# Fitting a nanobody around a methionine

A methionine sits on a loop of UPF0235 protein C00003105_00029, from the unclassified ANME-2 cluster, offering a flexible, greasy side chain for a binder to enclose. The starting nanobody met it with two framework phenylalanines and an isoleucine, while its binding loops, the CDRs, reached across the neighboring helices. Every structure and binding verdict here came from computation, not measurement.

Target sequence: MTITDAVKKSSNGVIIDLEVIPESKNVKIISGYNPWRKRITVKLTQPPQKGKANKQLINELSKILMVSESDITLISGQTSHKKTVLIKGMDVKQVLDLLKVFCYE

Starting nanobody: QVQLQESGGGLVQAGGSLRLSCAASGRTFSIKIMGWFRQAPGTEREFVAAIIVIDGTTYYADSVKGRFTISIDKAKNTVYLQMNSLKPEDTAVYYCAAVARYPSGSVLDYWGQGTQVTVSS

Computed backbone of the complex, before any changes:
Amino acid sequence: MTITDAVKKSSNGVIIDLEVIPESKNVKIISGYNPWRKRITVKLTQPPQKGKANKQLINELSKILMVSESDITLISGQTSHKKTVLIKGMDVKQVLDLLKVFCYE
Amino acid sequence: QVQLQESGGGLVQAGGSLRLSCAASGRTFSIKIMGWFRQAPGTEREFVAAIIVIDGTTYYADSVKGRFTISIDKAKNTVYLQMNSLKPEDTAVYYCAAVARYPSGSVLDYWGQGTQVTVSS
């Protein structure tokens, strides 16, 4: 059971399945992995209200994946801690390698 | 905290080559990834190439694969973009970018001022 199950190829790029924990002390894009839901756990500092955590998620992912925020789309989970994002212009291996660079192992 | 300075841009004929440099200064030990983006007038900034500092793994946009090579000289904290077989479509401002991770857990990106590359037919 690895983060590879949370990262899938799509026709327009790469899909990442996430489980977001808002209002944490620090941001951790890979703070854990939920093997039952096959979702990468992400800690964010912003609250969930008014899309603040969603904006932070997109901003933080854009930094570590080296893409524009416009290349990241939240395709499900606007109001849920279970979120799915689409990343345009990348392949699965590239996404996995970049996520691992910022993982606290 | 990290400053990036690009150089090497200019005007070149189609089919020609240029080498861009990006020197990093400041808290360079925190840098985990360096790369290049470009932006042509009326378009969004797009990814060109990236290198993972610790192991040298490289990634390229499909449009530049086989023509561009990213490399790093860790001793100089400098990343390079060797651009061969240049096409008019490569005309853009090229930006160096770096992503750093600090002990606090903070992830910050840094950008250079940009260097113009113009490819004439």
């Amino acid at each position: 059971m690895t983060i590879t199950d949370a990262v899938k190829k799509s026709s327009n790029g790469v899909i990442i399945d996430l489980e977001v924990i808002p209002e944490s002390k620090n941001v951790k894009i890979i703070s854990g992995y939920n093997p039952w839901r096959k979702r990468i756990t992400v800690k964010l500092t912003q609250p969930p209200q008014k899309g603040k955590a969603n904006k932070q998620l997109i901003n933080e992912l854009s930094k570590i994946l080296m893409v524009s925020e416009s290349d990241i789309t939240l395709i499900s989970g606007q109001t849920s801690h279970k979120k799915t994002v689409l990343i345009k212009g990348m392949d699965v291996k590239q996404v996995l390698d970049l996520l691992k660079v910022f993982c606290y192992e | 905290q990290v400053q990036l300075q690009e150089s090497g841009g200019g005007l070149v004929q189609a089919g020609g080559s240029l080498r861009l440099s990006c020197a990093a200064s400041g808290r360079t030990f925190s840098i985990k990834i360096m790369g290049w983006f470009r932006q042509a007038p009326g378009t969004e900034r797009e990814f060109v190439a990236a290198i993972i500092v610790i192991d040298g793994t490289t990634y390229y946009a499909d449009s530049v694969k086989g023509r561009f090579t990213i490399s790093i000289d860790k001793a100089k904290n400098t990343v390079y973009l060797q651009m061969n077989s240049l096409k008019p479509e490569d005309t853009a401002v090229y930006y160096c970018a770096a992503v750093a991770r600090y002990p606090s857990g903070s992830v910050l990106d840094y950008w250079g001022q940009g260097t113009q590359v113009t490819v004439s037919s």

Numbering runs sequentially along each chain, with no antibody scheme. Each design added substitutions to the baseline, the best nanobody up to that point.

## Design 1: G35N, R101S and Y102W

In the nanobody's CDR1, G35 grazed target M66. In CDR3, R101 rested against target F102 and Y104, and Y102 brushed that same Y104. Set against the baseline, the variant was predicted to bind less well and was dropped. It could not be placed reliably on the target, so no contacts showed which substitution hurt.

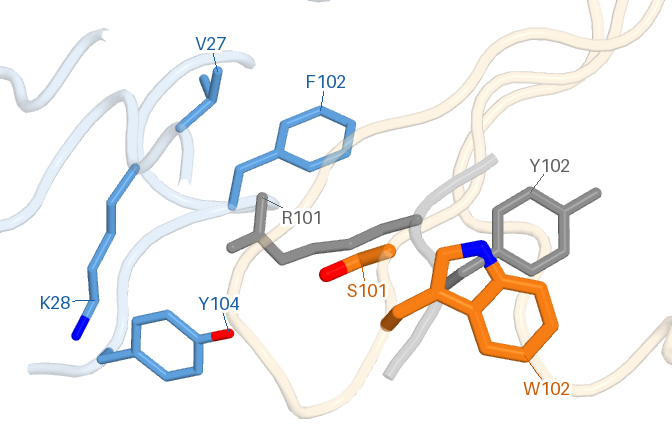
R101S and Y102W near target F102 and Y104, with old side chains in gray, new ones in orange and target residues in blue. Each close-up shows one of several predicted models, with close polar atoms joined by dashes; the text follows the consensus of the predictions, so the two can differ.

## Design 2: G35Y

This time G35, at the edge of target M66, changed alone. Here tyrosine sharply lowered predicted binding, and no dependable binding arrangement emerged. Glycine has no side chain, so it probably left room for the methionine that a large ring took away.

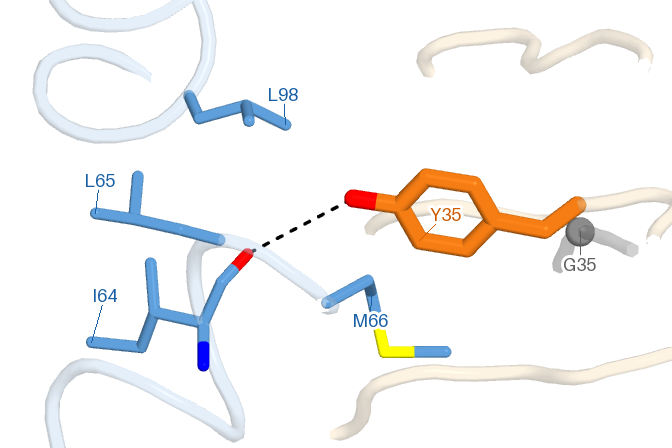
G35Y with target I64, L65, M66 and L98.

## Design 3: S30I, I33T and R101L

In CDR1, S30 had no consistent partner, while I33 lay against target M66, L98 and F102. Nanobody R101 met target F102 and Y104. The variant was expected to bind far less avidly than the baseline. Its placement was uncertain, and the loss could not be assigned to any one substitution.

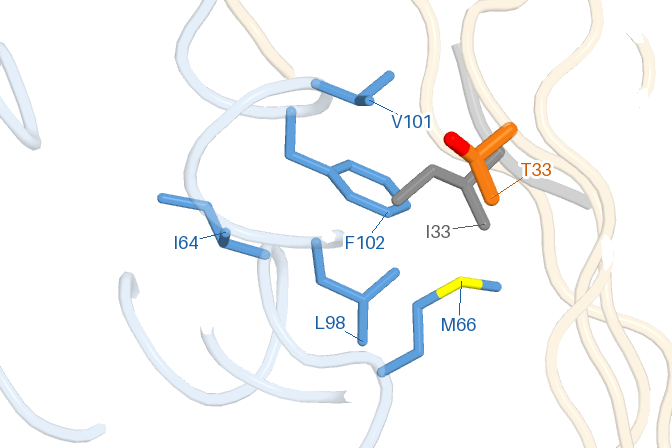
I33T with target M66, L98 and F102.

## Design 4: G35I, I52V and L108E

I52 in CDR2 leaned on the target helix at D97, L98 and V101. Nanobody G35 and L108 only skimmed target M66 and K63, respectively. The computed binding outlook was strongly negative, with no trustworthy complex to inspect. Crowding at position 35 would fit design 2, although the shorter valine or the new charge could also have contributed.

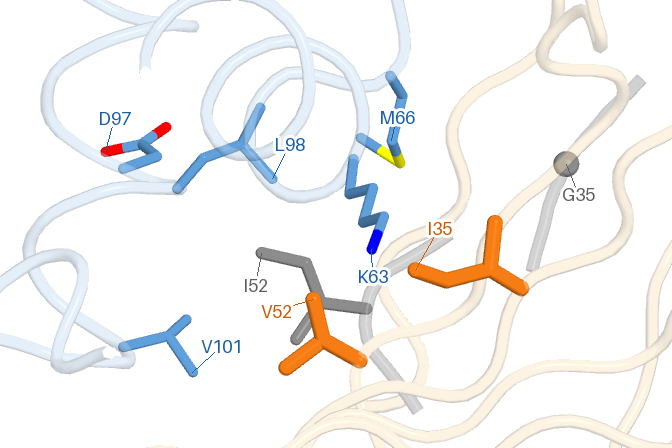
I52V and G35I with target M66, D97, L98 and V101.

## Design 5: K32L

K32 in CDR1 lay across target V101 and F102. There was reason to expect that leucine made binding much weaker, and the variant found no convincing fit. Hydrophobic neighbors do not always call for a hydrophobic replacement: lysine may have supplied a long hydrocarbon stem for packing while keeping its charged tip in water.

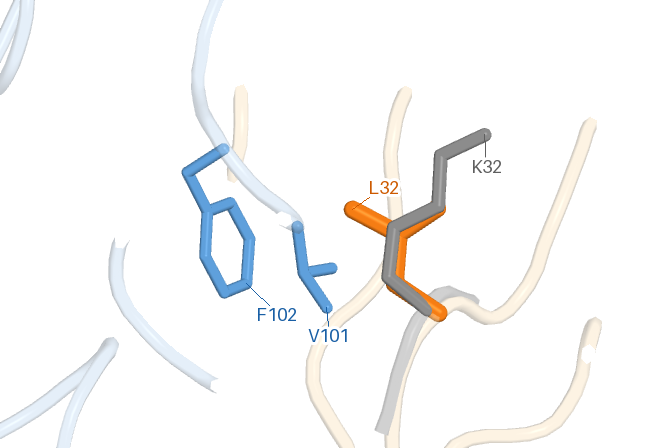
K32L laid onto the baseline's pose, beside target V101 and F102.

## Design 6: I33L

Nanobody I33 touched the hydrophobic cluster of target M66, L98 and F102. Compared with the baseline, the leucine variant was indistinguishable in predicted binding and was not kept. L33 still met target M66 and L98 but lost F102, suggesting that the exact shape of this side chain was not critical.

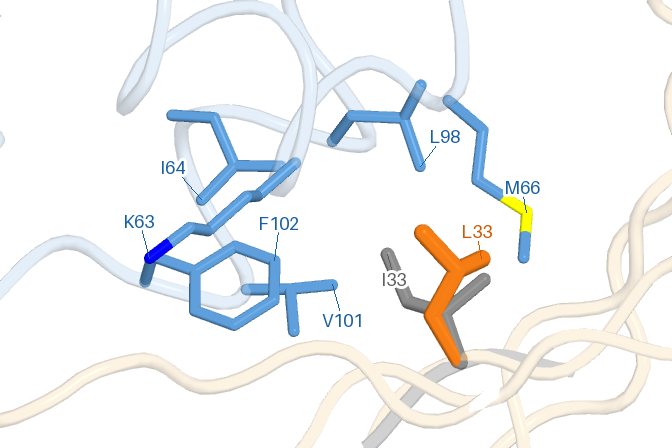
I33L with target M66, L98 and F102.

## Design 7: R101W

R101 in CDR3 lay against two target aromatics, F102 and Y104. Here tryptophan greatly reduced modelled binding and left no reliable placement. Aromatic rings often pack well together, but this broad, rigid one may have been unable to follow the path of a flexible arginine.

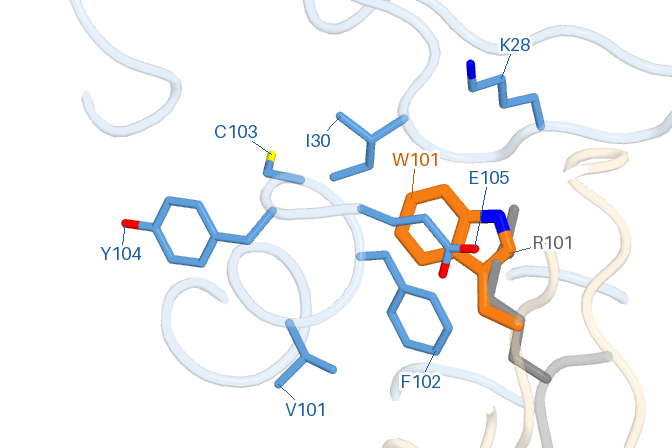
R101W with target V101, F102 and Y104.

## Design 8: R101F, Y102R and L108F

All three positions were in CDR3. R101 met target F102 and Y104, while nanobody Y102 and L108 made glancing contact with target Y104 and K63, respectively. The variant was predicted to bind much less avidly than the baseline. No clear complex emerged. A ring at nanobody position 101 was again a suspect, though it had not changed alone.

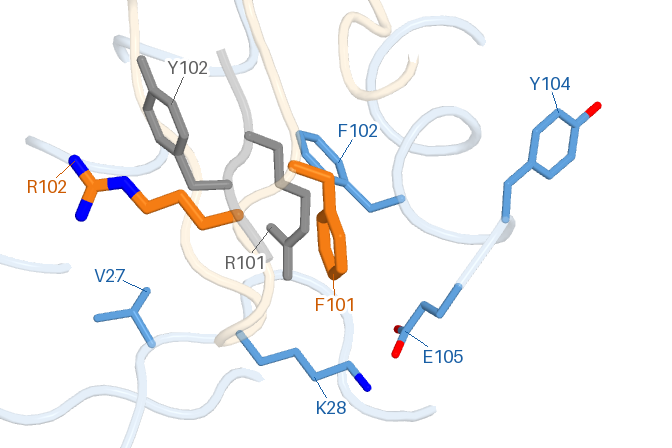
R101F and Y102R with target F102, Y104 and E105.

## Design 9: D109R

D109, near the end of CDR3, rested against K63 on a target helix. The predicted binding outlook was positive, and D109R entered the baseline.

R109 still packed against target K63, while nanobody Y59 lost its packing against target D97 but kept the hydrogen bond. These contacts did not explain the gain, and simple charge pairing would have favored aspartate beside a lysine. Arginine's longer reach may have mattered more.

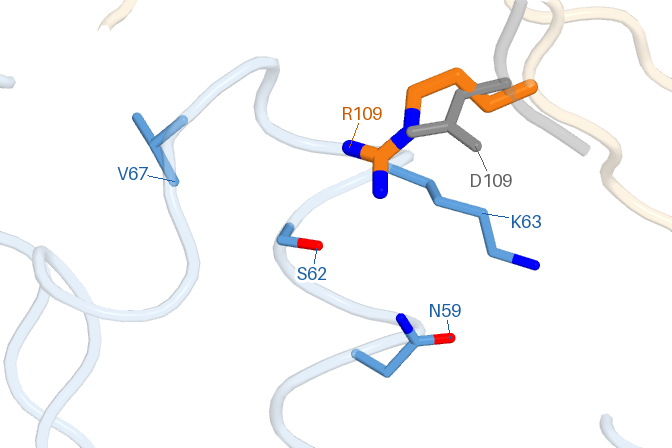
D109R with target N59, S62, K63 and V67.

## Design 10: Y59R

Y59 in CDR2 touched target Q94 and hydrogen-bonded to target D97. There was reason to expect much stronger binding with arginine, and Y59R joined D109R in the baseline.

R59 gave up the D97 bond, hydrogen-bonded to the backbone of target L65 and M66, and packed against target M90 and Q94. Elsewhere, nanobody A97 and V99 gained contact with target M66, and V107 with target I64. Arginine's tip can donate hydrogen bonds to neighboring backbone carbonyls, so it plausibly fastened the methionine's loop and seated the interface more snugly.

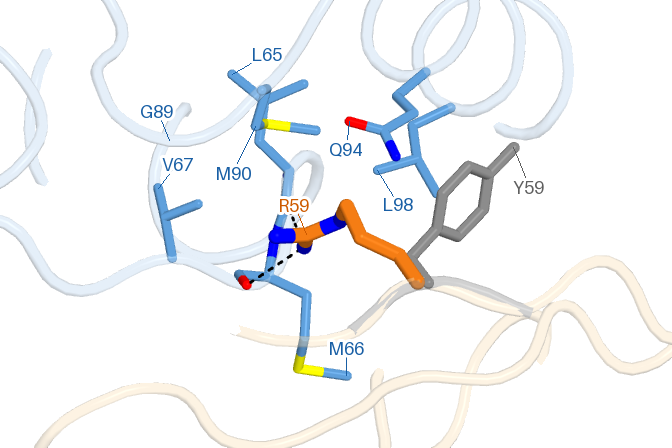
Y59R with target L65, M66, M90 and Q94.

## Design 11: M34V

M34 in CDR1 made only marginal contact with target M66. Set against the baseline, the valine variant was indistinguishable in computed binding and was left behind. V34 stayed just as peripheral, which probably explained the tolerance, although nanobody V99 slipped off the target methionine.

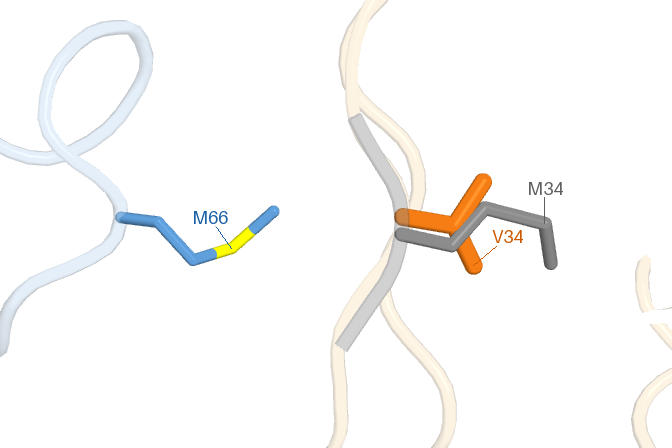
M34V beside target M66.

## Design 12: A97V

A97, at the base of CDR3, sat against target M66. Here valine kept predicted binding steady, and the baseline retained alanine. V97 still touched the methionine while nanobody V99 ceased to, so the extra bulk may simply have redistributed the packing.

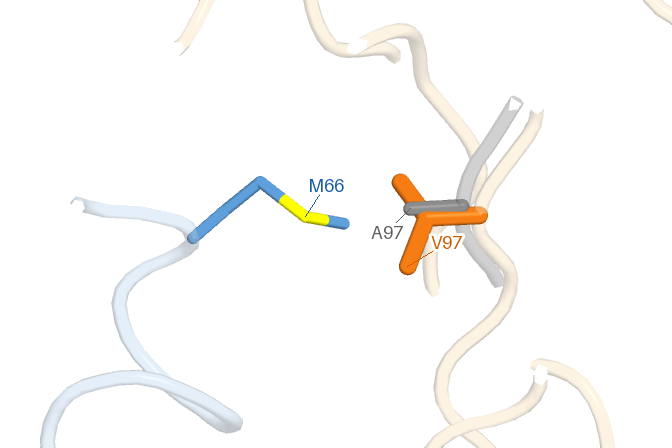
A97V beside target M66.

## Design 13: R101Y

In the current baseline, nanobody R101 leaned on target F102. The tyrosine variant was expected to bind far less avidly, and its position on the target was unresolved. Together with the tryptophan and phenylalanine variants, it suggested that this spot accommodated rings poorly, even one with a polar tip.

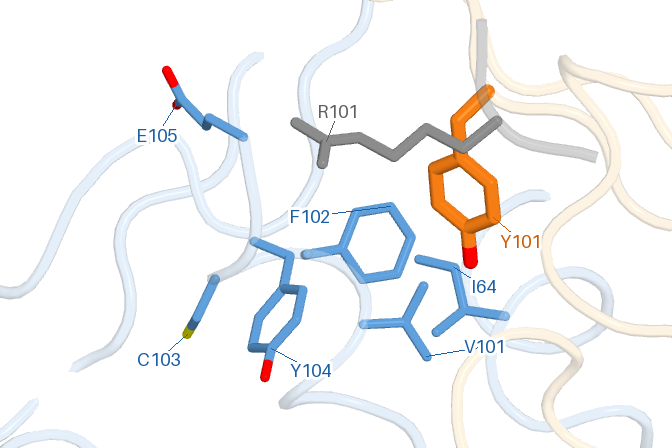
R101Y with target V101, F102 and Y104.

## Design 14: V107H

V107 in CDR3 nestled against target K63, I64 and F102, with a backbone hydrogen bond to K63. The modelled binding outlook for histidine was negative, so valine stayed.

H107 kept the hydrogen bond and the contacts with target I64 and F102, and it reached target I29, but it no longer packed against K63. A polar ring probably suited this largely greasy patch less well than compact valine.

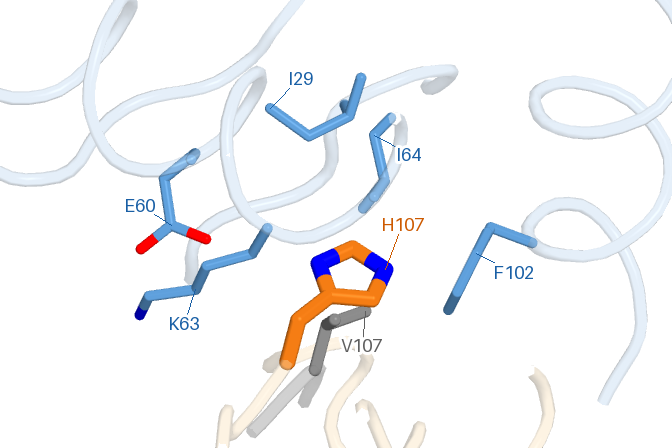
V107H with target I29, K63, I64 and F102.

## Design 15: I33T, D55S and R101Q

Nanobody I33 touched target M66 and F102, D55 in CDR2 had no regular partner, and R101 rested on target F102. There was reason to expect stronger binding from the combination, and all three substitutions entered the baseline.

Q101 kept the packing against target F102 and added a hydrogen bond to its backbone. T33 only grazed target M66, L98 and F102, and S55 still lacked a steady contact. The glutamine's bond was a plausible source of the gain, but no design isolated it. I33T had also appeared in design 3, a reminder that a losing combination does not condemn each member.

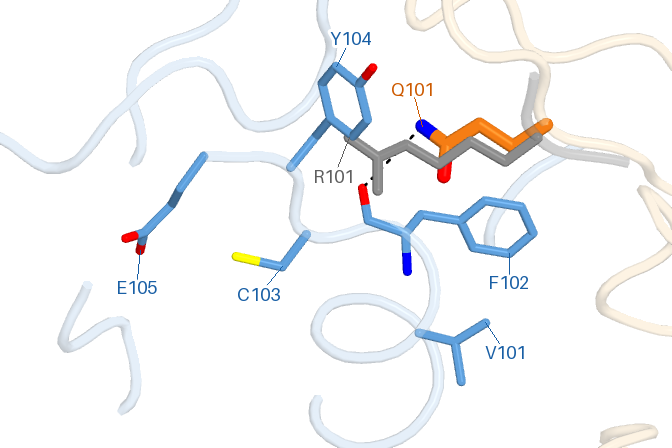
R101Q with target V101, F102, C103 and Y104.

## Design 16: G35A, A50L and R59K

Nanobody G35 brushed target M66, and A50 in CDR2 packed against it. R59 bonded to the backbone of target L65 and M66 and touched target M90 and Q94. Against the baseline, predicted binding was inferior, and the variant was dropped.

A35 and L50 both pressed on the methionine, and L50 also reached target L98. K59 kept the arginine's packing but lost its hydrogen bonds. In the framework, F37 lost contact with target V67, and E44 and R45 lost hydrogen bonds to target S70 and S68. Crowding around the methionine, a looser hold on its backbone, or both could have been responsible.

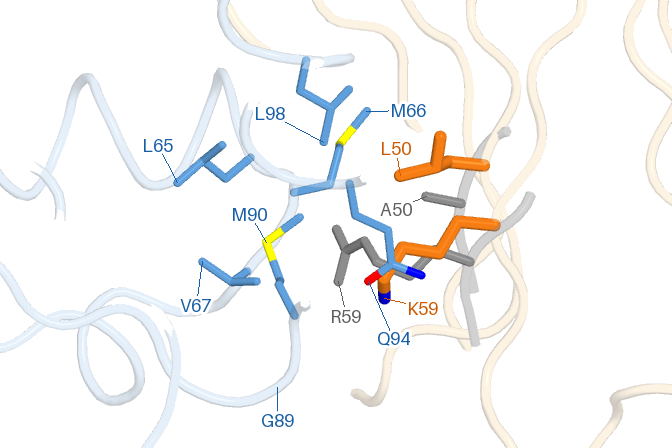
R59K and A50L with target L65, M66, M90, Q94 and L98.

## Design 17: G105N

G105 in CDR3 skimmed target V27. Here asparagine left computed binding about level and was not adopted. N105 rested against target K28, a contact at the rim that apparently added little.

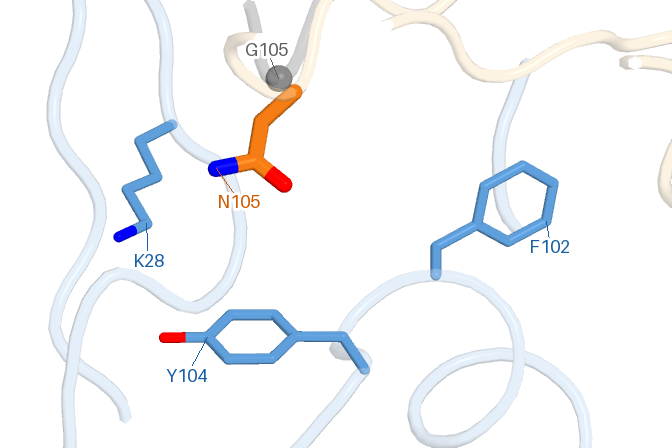
G105N with target K28, F102 and Y104.

## The best design

Design 15 was the best overall, carrying I33T, D55S, Y59R, R101Q and D109R. It was predicted to bind far better than the starting nanobody, and its interface was modelled with confidence. In that complex, R109 also hydrogen-bonded to target S62, a possible benefit of its length.

Final nanobody: QVQLQESGGGLVQAGGSLRLSCAASGRTFSIKTMGWFRQAPGTEREFVAAIIVISGTTRYADSVKGRFTISIDKAKNTVYLQMNSLKPEDTAVYYCAAVAQYPSGSVLRYWGQGTQVTVSS

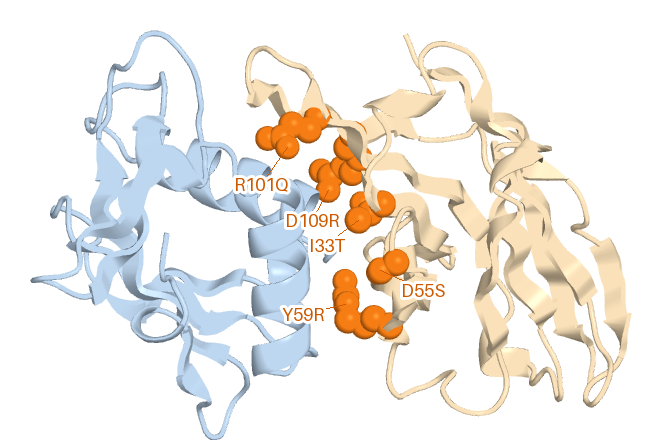
The whole final complex, with the target in pale blue, the nanobody in pale orange and side chains that differ from the start as orange spheres.

## What this target wants from a binder

The predictions favored a roomy hydrophobic cradle for target M66, lined by nanobody F37, F47, A50, A97 and V99. Glycine was preferred at position 35: every design that replaced it fared worse, although only tyrosine was tested alone. A second patch, around target L98, V101 and F102, was covered by nanobody I52, compact V107 and the long side chain of K32.

Around that packing, the predictions favored flexible hydrogen-bond donors. Arginine at nanobody position 59, reaching the backbone of target L65 and M66, had the strongest support. Arginine at 109 also helped, and glutamine at 101 belonged to a winning combination. Framework E44 and R45 added bonds to target S70 and S68.

The changes to avoid in the nanobody, on these predictions, were bulk at 35, aromatic rings at 101, leucine at 32 and histidine at 107. The favored binder left the methionine room and held the backbone around it.